Researcher: The nanobody covers a mostly helical surface of a GST N-terminal domain-containing protein from Gammaproteobacteria.

The target is: MKLYFSKGACSLGVRILINELGLDVEYESVNLRSKTTEKGDNFLDINPKGAVPVLEITPEKRLTENVVILQYLADTHNAASLLPAVVKSLKEEQ

The starting binder is: QVQLQESGGGLVQTGGSLRLSCKASGRKVRILIAAWSRQAPGKQREFVASIFVRAGFTYYSGSVKGRFTVSRDNAKETVYLQMNDLKPEDSAVYYCAALVRFLDSEGGSTKVYWGRGTQVTVSS

Predicted starting complex, target first:
């Protein structure tokens, strides 16, 4: 999986959960002003809204929005019954 | 199987302190995320505090922030809730829940467990 993120943006909560679950995720930073990735790609081709975070599960399957990504990770890692506490904790911290 | 066991509840006077413990036992596990909640009679269960063990990130409800501290014991699979400056409004059954990783399975599967609760009573 790959996470598109920006330092200091509302993607910290997803990064915390990824780290807690011990998931092997590639990170690619996005310059939100220029809408370019650290690899030089046009971020608007990845997310037309130009927002982070974006979780790329496969090149053909990308999730946007913090809460959607948090829910996906919780559902796929048997953490769904803690999801209300997890979302509340991580959404508030951003 | 894994059991979460809360302990440290009891009767305390207003302004007092208690320390709750939540210990995972039964199998070799690692606690990844833990959360404390509480329920007073006739009220809905409410979130109290959470800890993300690897990141060291903690979060508190507004009603307990500054008075309660969640922490962990790195040498044991135990999470703590230190409750200071207790008020009658803090009286409730306190529940621990944890996402654990099984260390005795290939691939390190995960599961959520809930404790049975411990009573905290704060007298005037």
């Amino acid at each position: 999986m790959k996470l598109y993120f920006s330092k200091g943006a509302c993607s910290l909560g997803v990064r915390i959960l990824i780290n807690e679950l011990g998931l092997d995720v590639e990170y690619e930073s996005v310059n939100l002003r220029s809408k370019t990735t650290e690899k030089g790609d046009n971020f608007l081709d990845i997310n037309p809204k130009g927002a982070v975070p974006v979780l790329e599960i496969t090149p053909e399957k990308r999730l946007t929005e913090n809460v959607v990504i948090l829910q996906y990770l919780a559902d796929t890692h048997n953490a769904a019954s803690l999801l209300p506490a997890v979302v509340k904790s991580l959404k508030e911290e951003q | 199987q894994v059991q979460l066991q809360e302990s440290g509840g009891g009767l305390v006077q207003t302004g007092g302190s208690l320390r709750l413990s939540c210990k995972a036992s039964g199998r070799k596990v690692r606690i990844l995320i833990a959360a404390w909640s509480r329920q007073a009679p006739g009220k809905q269960r409410e979130f109290v505090a959470s800890i993300f063990v690897r990141a060291g990130f903690t979060y508190y409800s507004g009603s307990v922030k500054g008075r309660f501290t969640v922490s962990r014991d790195n040498a044991k699979e135990t999470v703590y809730l230190q409750m200071n400056d207790l008020k009658p409004e803090d009286s409730a059954v306190y529940y621990c829940a944890a996402l654990v990783r099984f260390l005795d399975s290939e691939g390190g599967s995960t599961k959520v467990y809930w404790g049975r609760g411990t009573q905290v009573t704060v007298s005037s």

Modeller: That surface joins two target stretches, I16 to L21 and H77 to Q94. Numbering is sequential along each chain, not by an antibody scheme. All structures and binding effects here are computed, not measured.

Researcher: What do the binder replacements R54K in CDR2 and L99D in CDR3 do?

Modeller: That variant is expected to be a far weaker binder. R54 hydrogen-bonds to the target's N19 backbone and, through its own backbone, to E20, while L99 rests against target A79. The variant has no reliable placement, so its contacts are unknown. Burying aspartate may be costly, but either replacement could be responsible.

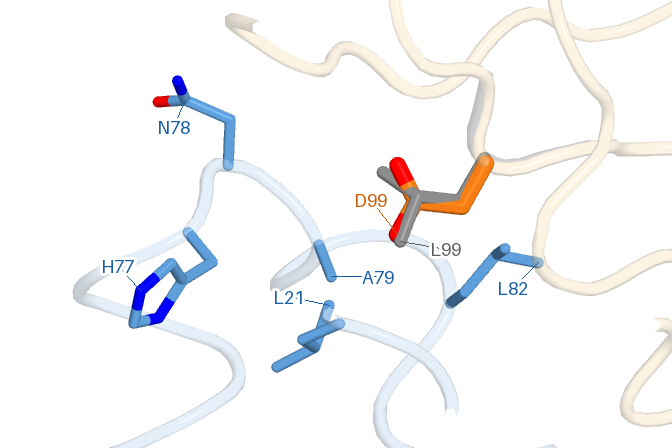
L99D overlaid on the earlier pose near target A79 and L82, with the old side chain gray, the new orange and target residues blue. Dashes in these pictures mark polar contacts in a single prediction; some don't hold up in repeat predictions, and the text doesn't count them.

Researcher: And R54E alone?

Modeller: Expect a much weaker binder, with no dependable pose. Arginine lies against target E20, so glutamate there plausibly brings two negative charges together.

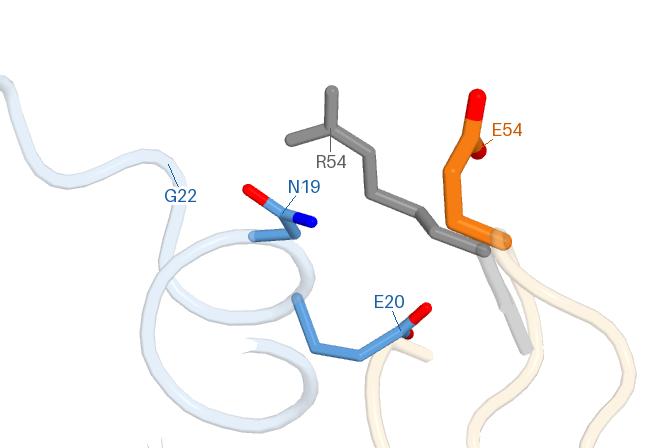
R54E beside target N19, E20 and G22.

Researcher: What about V112W in CDR3?

Modeller: It is expected to bind far more weakly. Valine nestles against target A79 and L82, whereas the variant cannot be placed with confidence. Tryptophan is probably too bulky there.

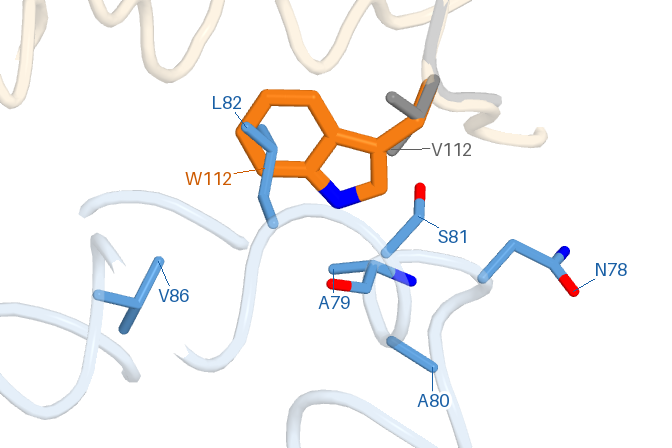
V112W overlaid on the earlier pose near target A79 and L82.

Researcher: S50T with F52K, both in CDR2?

Modeller: A far weaker binder is predicted, its position uncertain. S50 hydrogen-bonds to target S89, and F52 sits among target I16, E20, V86, S89 and L90. Lysine seems ill suited to that largely hydrophobic patch, though its effect is not isolated.

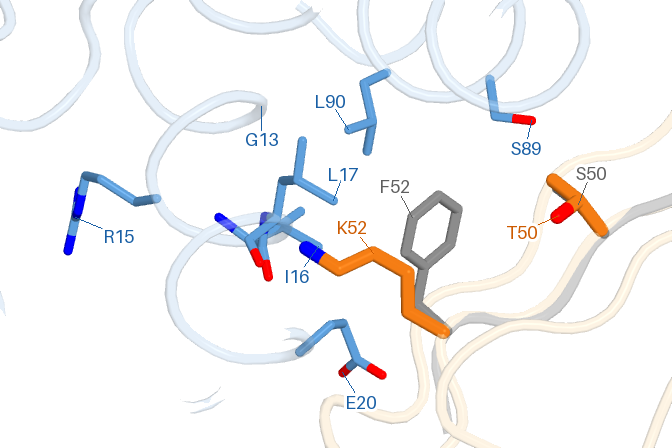
F52K and S50T overlaid on the earlier pose near target I16, E20, S89 and L90.

Researcher: How does F57D, further along CDR2, fare?

Modeller: It is expected to be a weaker binder. The ring covers target I16, S89, L90 and E93, and no clear pose emerges without it. Aspartate likely sacrifices hydrophobic contact and may repel E93.

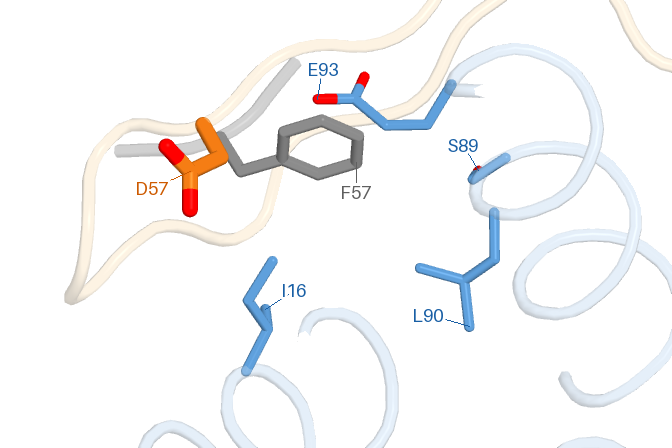
F57D with target I16, S89, L90 and E93.

Researcher: Suppose I33D, A55P and R101K come together, one in each CDR?

Modeller: The prediction is a much weaker binder, without a settled pose. Originally I33 touches target L82, A55's backbone hydrogen-bonds to target E20, and R101 bonds to the target's L21 backbone. Charge beside leucine, proline's missing amide hydrogen or lysine's shorter reach could each hurt.

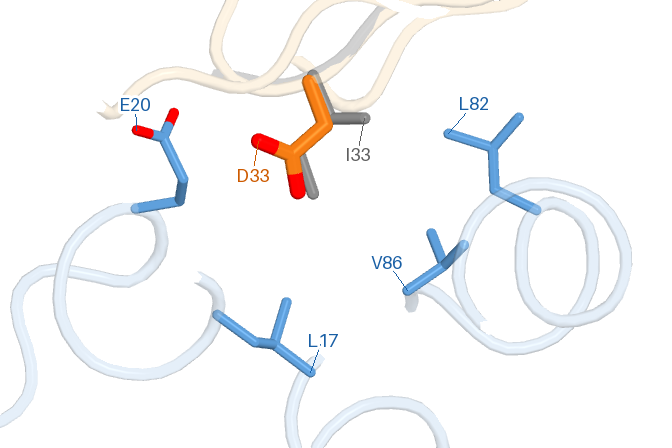
I33D overlaid on the earlier pose near target E20, L82 and V86.

Researcher: And Y59R in CDR2 with T110W in CDR3?

Modeller: This pair is expected to bind far more weakly. Y59 lies along target K88, S89 and E92. T110 hydrogen-bonds to the target's H77 backbone and, through its own backbone, to N78. The new contacts are unresolved, but arginine might repel K88, and tryptophan lacks threonine's hydroxyl.

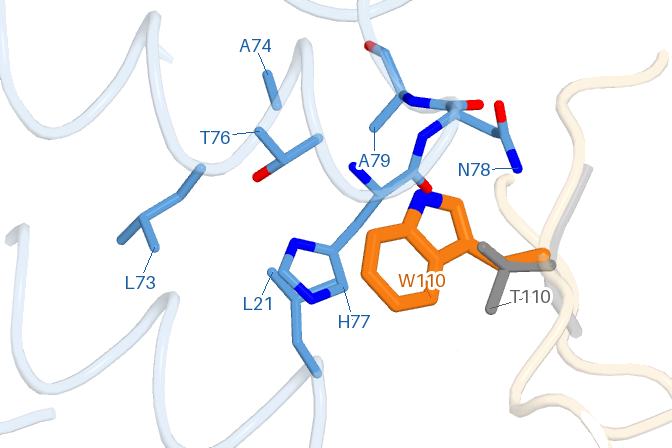
T110W overlaid on the earlier pose near target H77, N78 and A79.

Researcher: What does V53S in CDR2 do?

Modeller: It is expected to be a stronger binder and becomes the best design so far. Both residues make the same backbone hydrogen bond to target E20, so that contact does not explain the gain.

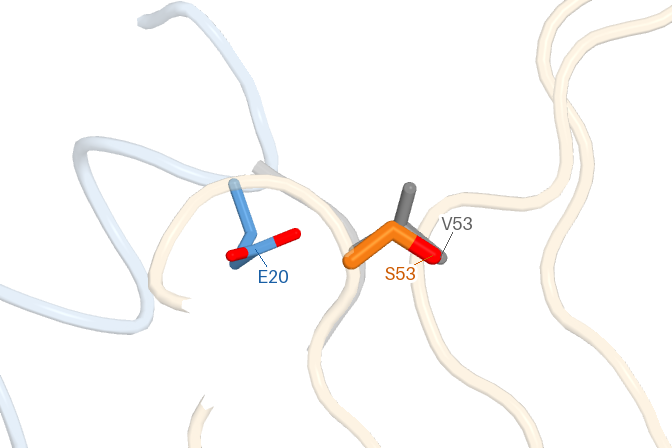
V53S beside target E20.

Researcher: Keeping S53, what about I33H with T110V?

Modeller: A much weaker binder is expected, with no trustworthy placement. I33 now touches target L82 and V86, which may suit polar histidine poorly. Valine mimics T110's shape but lacks the hydroxyl that bonds to target H77. The two effects cannot be separated.

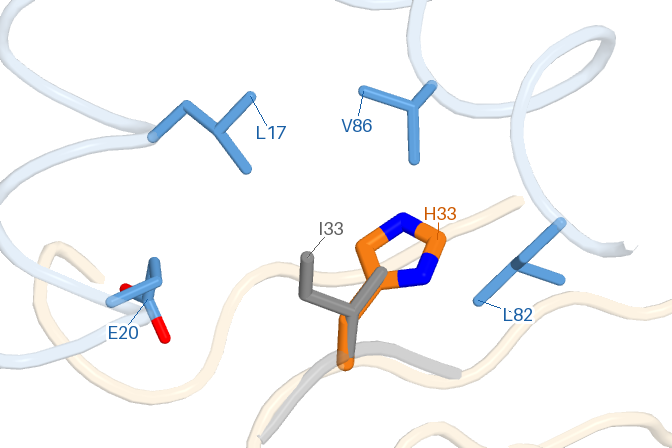
I33H overlaid on the earlier pose near target L82 and V86.

Researcher: T110S with V112I?

Modeller: Predicted binding is far weaker. Serine could in principle keep the bond to target H77, and isoleucine the contact with target A79 and L82, yet no convincing pose results. Exact shape may matter at either position.

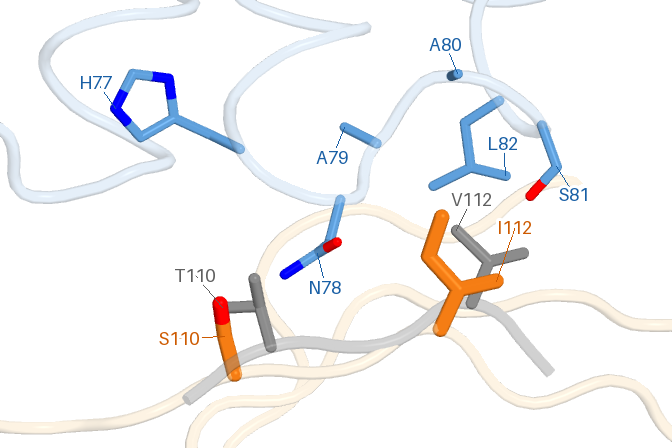
V112I and T110S with target H77, N78, A79 and L82.

Researcher: How about L32A in CDR1 with T110A?

Modeller: That is expected to be a far weaker binder, its pose undetermined. L32 only grazes target E20, so losing T110's hydroxyl bond to target H77 is a tempting explanation, although leucine might also support its own loop.

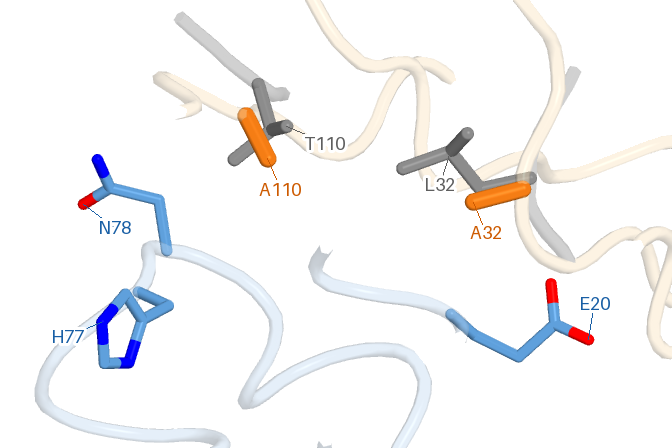
T110A and L32A with target E20, H77 and N78.

Researcher: And R54Q by itself?

Modeller: Expect a much weaker binder. Arginine reaches the target's N19 backbone and lies against E20, while this variant has no reliable pose. Shorter, neutral glutamine may lose both reach and charge attraction in this setting.

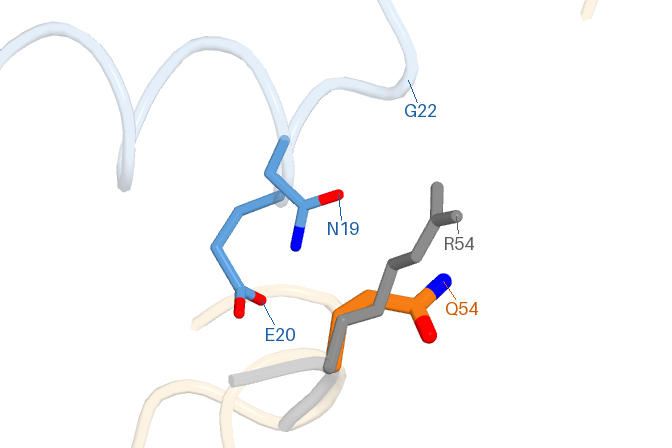
R54Q beside target N19, E20 and G22.

Researcher: What happens with I33M?

Modeller: It is predicted to bind far more weakly, and its contacts are uncertain. Methionine is hydrophobic too, which suggests that target L82 and V86 prefer isoleucine's compact, branched shape.

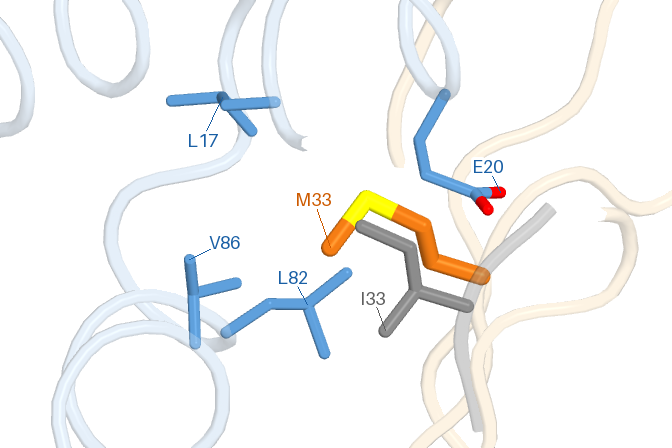
I33M with target L17, E20, L82 and V86.

Researcher: S50K together with K111S in CDR3?

Modeller: A far weaker binder is expected, with no clear placement. K111 merely brushes target N78, whereas S50 hydrogen-bonds to target S89. A long lysine may not fit at position 50, though neither replacement is isolated.

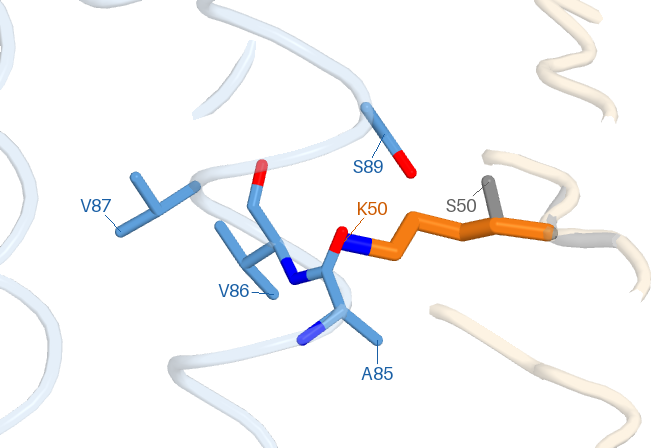
S50K overlaid on the earlier pose near target A85, V86 and S89.

Researcher: What about F57L with Y59F?

Modeller: This variant is expected to be a stronger binder, and both replacements carry forward. Position 57 trades target S89, L90 and E93 for I16. Position 59 shifts from target K88, S89 and E92 to S89 and L90, and the binder's framework F47 gains contact with S89. The pair may fit the hydrophobic helix faces better.

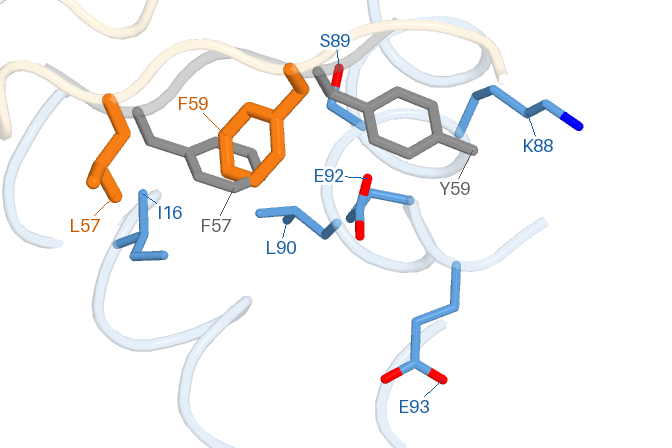
Y59F and F57L with target I16, K88, S89 and L90.

Researcher: From there, R54Q, A55V and K111N together?

Modeller: A stronger binder is predicted, making this the best design so far. Q54 loses the bond to target N19 but keeps its contacts with E20. V55 retains the backbone bond to E20 and adds packing against N19 and E20, while N111 only skims target H77 and N78. Valine may compensate for losing arginine, which is costly alone, but positions 57, 59 and 111 also differ from that earlier variant.

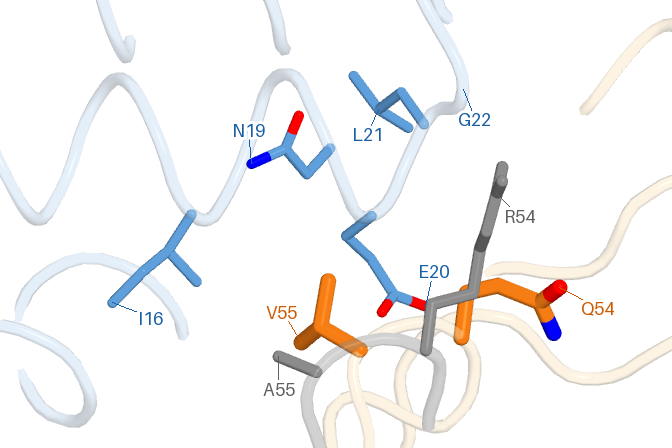
R54Q and A55V with target I16, N19 and E20.

Researcher: What does F59Y do on that background?

Modeller: It is expected to be a much weaker binder. F59 now rests on target S89 and E93, and with tyrosine the pose becomes uncertain. Since the starting design accommodates tyrosine, the hydroxyl may be a problem only alongside the altered CDR2 neighbours.

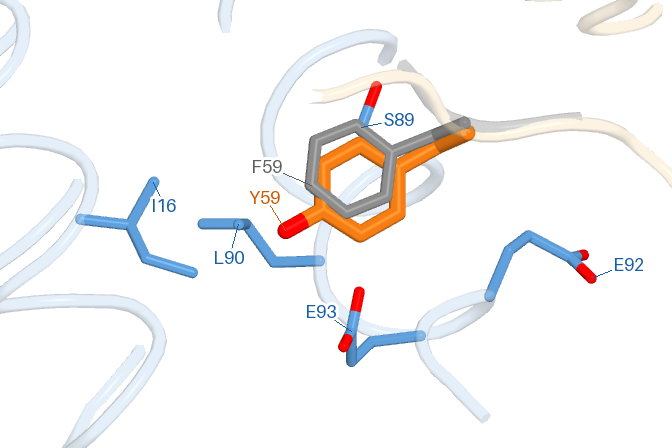
F59Y overlaid on the earlier pose near target S89, L90 and E93.

Researcher: And F52W, V55Y and L57Q?

Modeller: Expected binding is far weaker, with no dependable pose. F52 occupies the patch around target I16, V86 and L90, V55 meets target N19 and E20, and L57 touches I16. Larger rings may crowd the site, or glutamine may weaken hydrophobic contact.

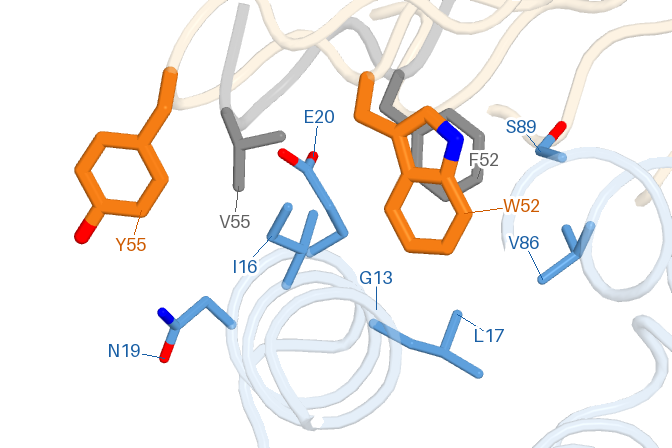
F52W and V55Y with target I16, N19, E20 and V86.

Researcher: Which design is best overall?

Modeller: The one carrying V53S, R54Q, A55V, F57L, Y59F and K111N. It is expected to be a far stronger binder than the start, with a confidently predicted interface.

Its sequence is: QVQLQESGGGLVQTGGSLRLSCKASGRKVRILIAAWSRQAPGKQREFVASIFSQVGLTFYSGSVKGRFTVSRDNAKETVYLQMNDLKPEDSAVYYCAALVRFLDSEGGSTNVYWGRGTQVTVSS

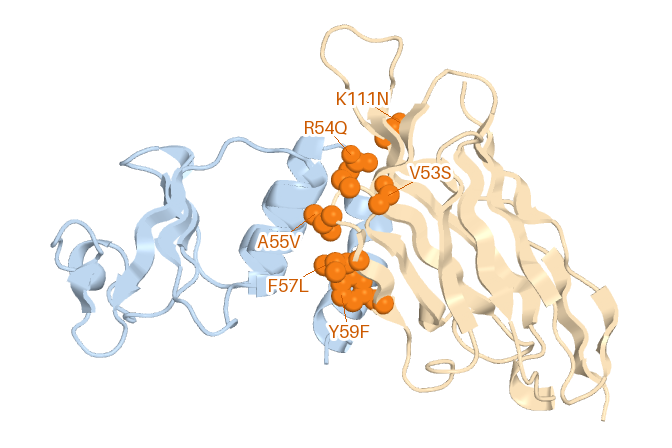
The whole final complex, with the target pale blue, the binder pale orange and side chains that differ from the start as orange spheres.

Researcher: So what does this target want from a binder?

Modeller: The predictions favor hydrophobic cover for its helices: F52 against target I16, V86 and L90, F47 and F59 against target S89, and L57 against I16. Aliphatic I33, L99 and V112 suit the patch around target A79 and L82.

They also favor backbone hydrogen bonds from binder positions 53 to 55 to target E20, with serine at 53, and glutamine at 54 only in company such as V55. Small, hydroxyl-bearing S50 and T110 bond to target S89 and the H77 backbone respectively, and long R101 reaches the target's L21 backbone.

They disfavor acidic residues at binder positions 54 and 57, a large ring at 112, methionine at 33, and tyrosine at 59 once CDR2 is remodelled. Replacing 50, 52, 99, 101 or 110 also looks risky, though that evidence comes only from combined replacements.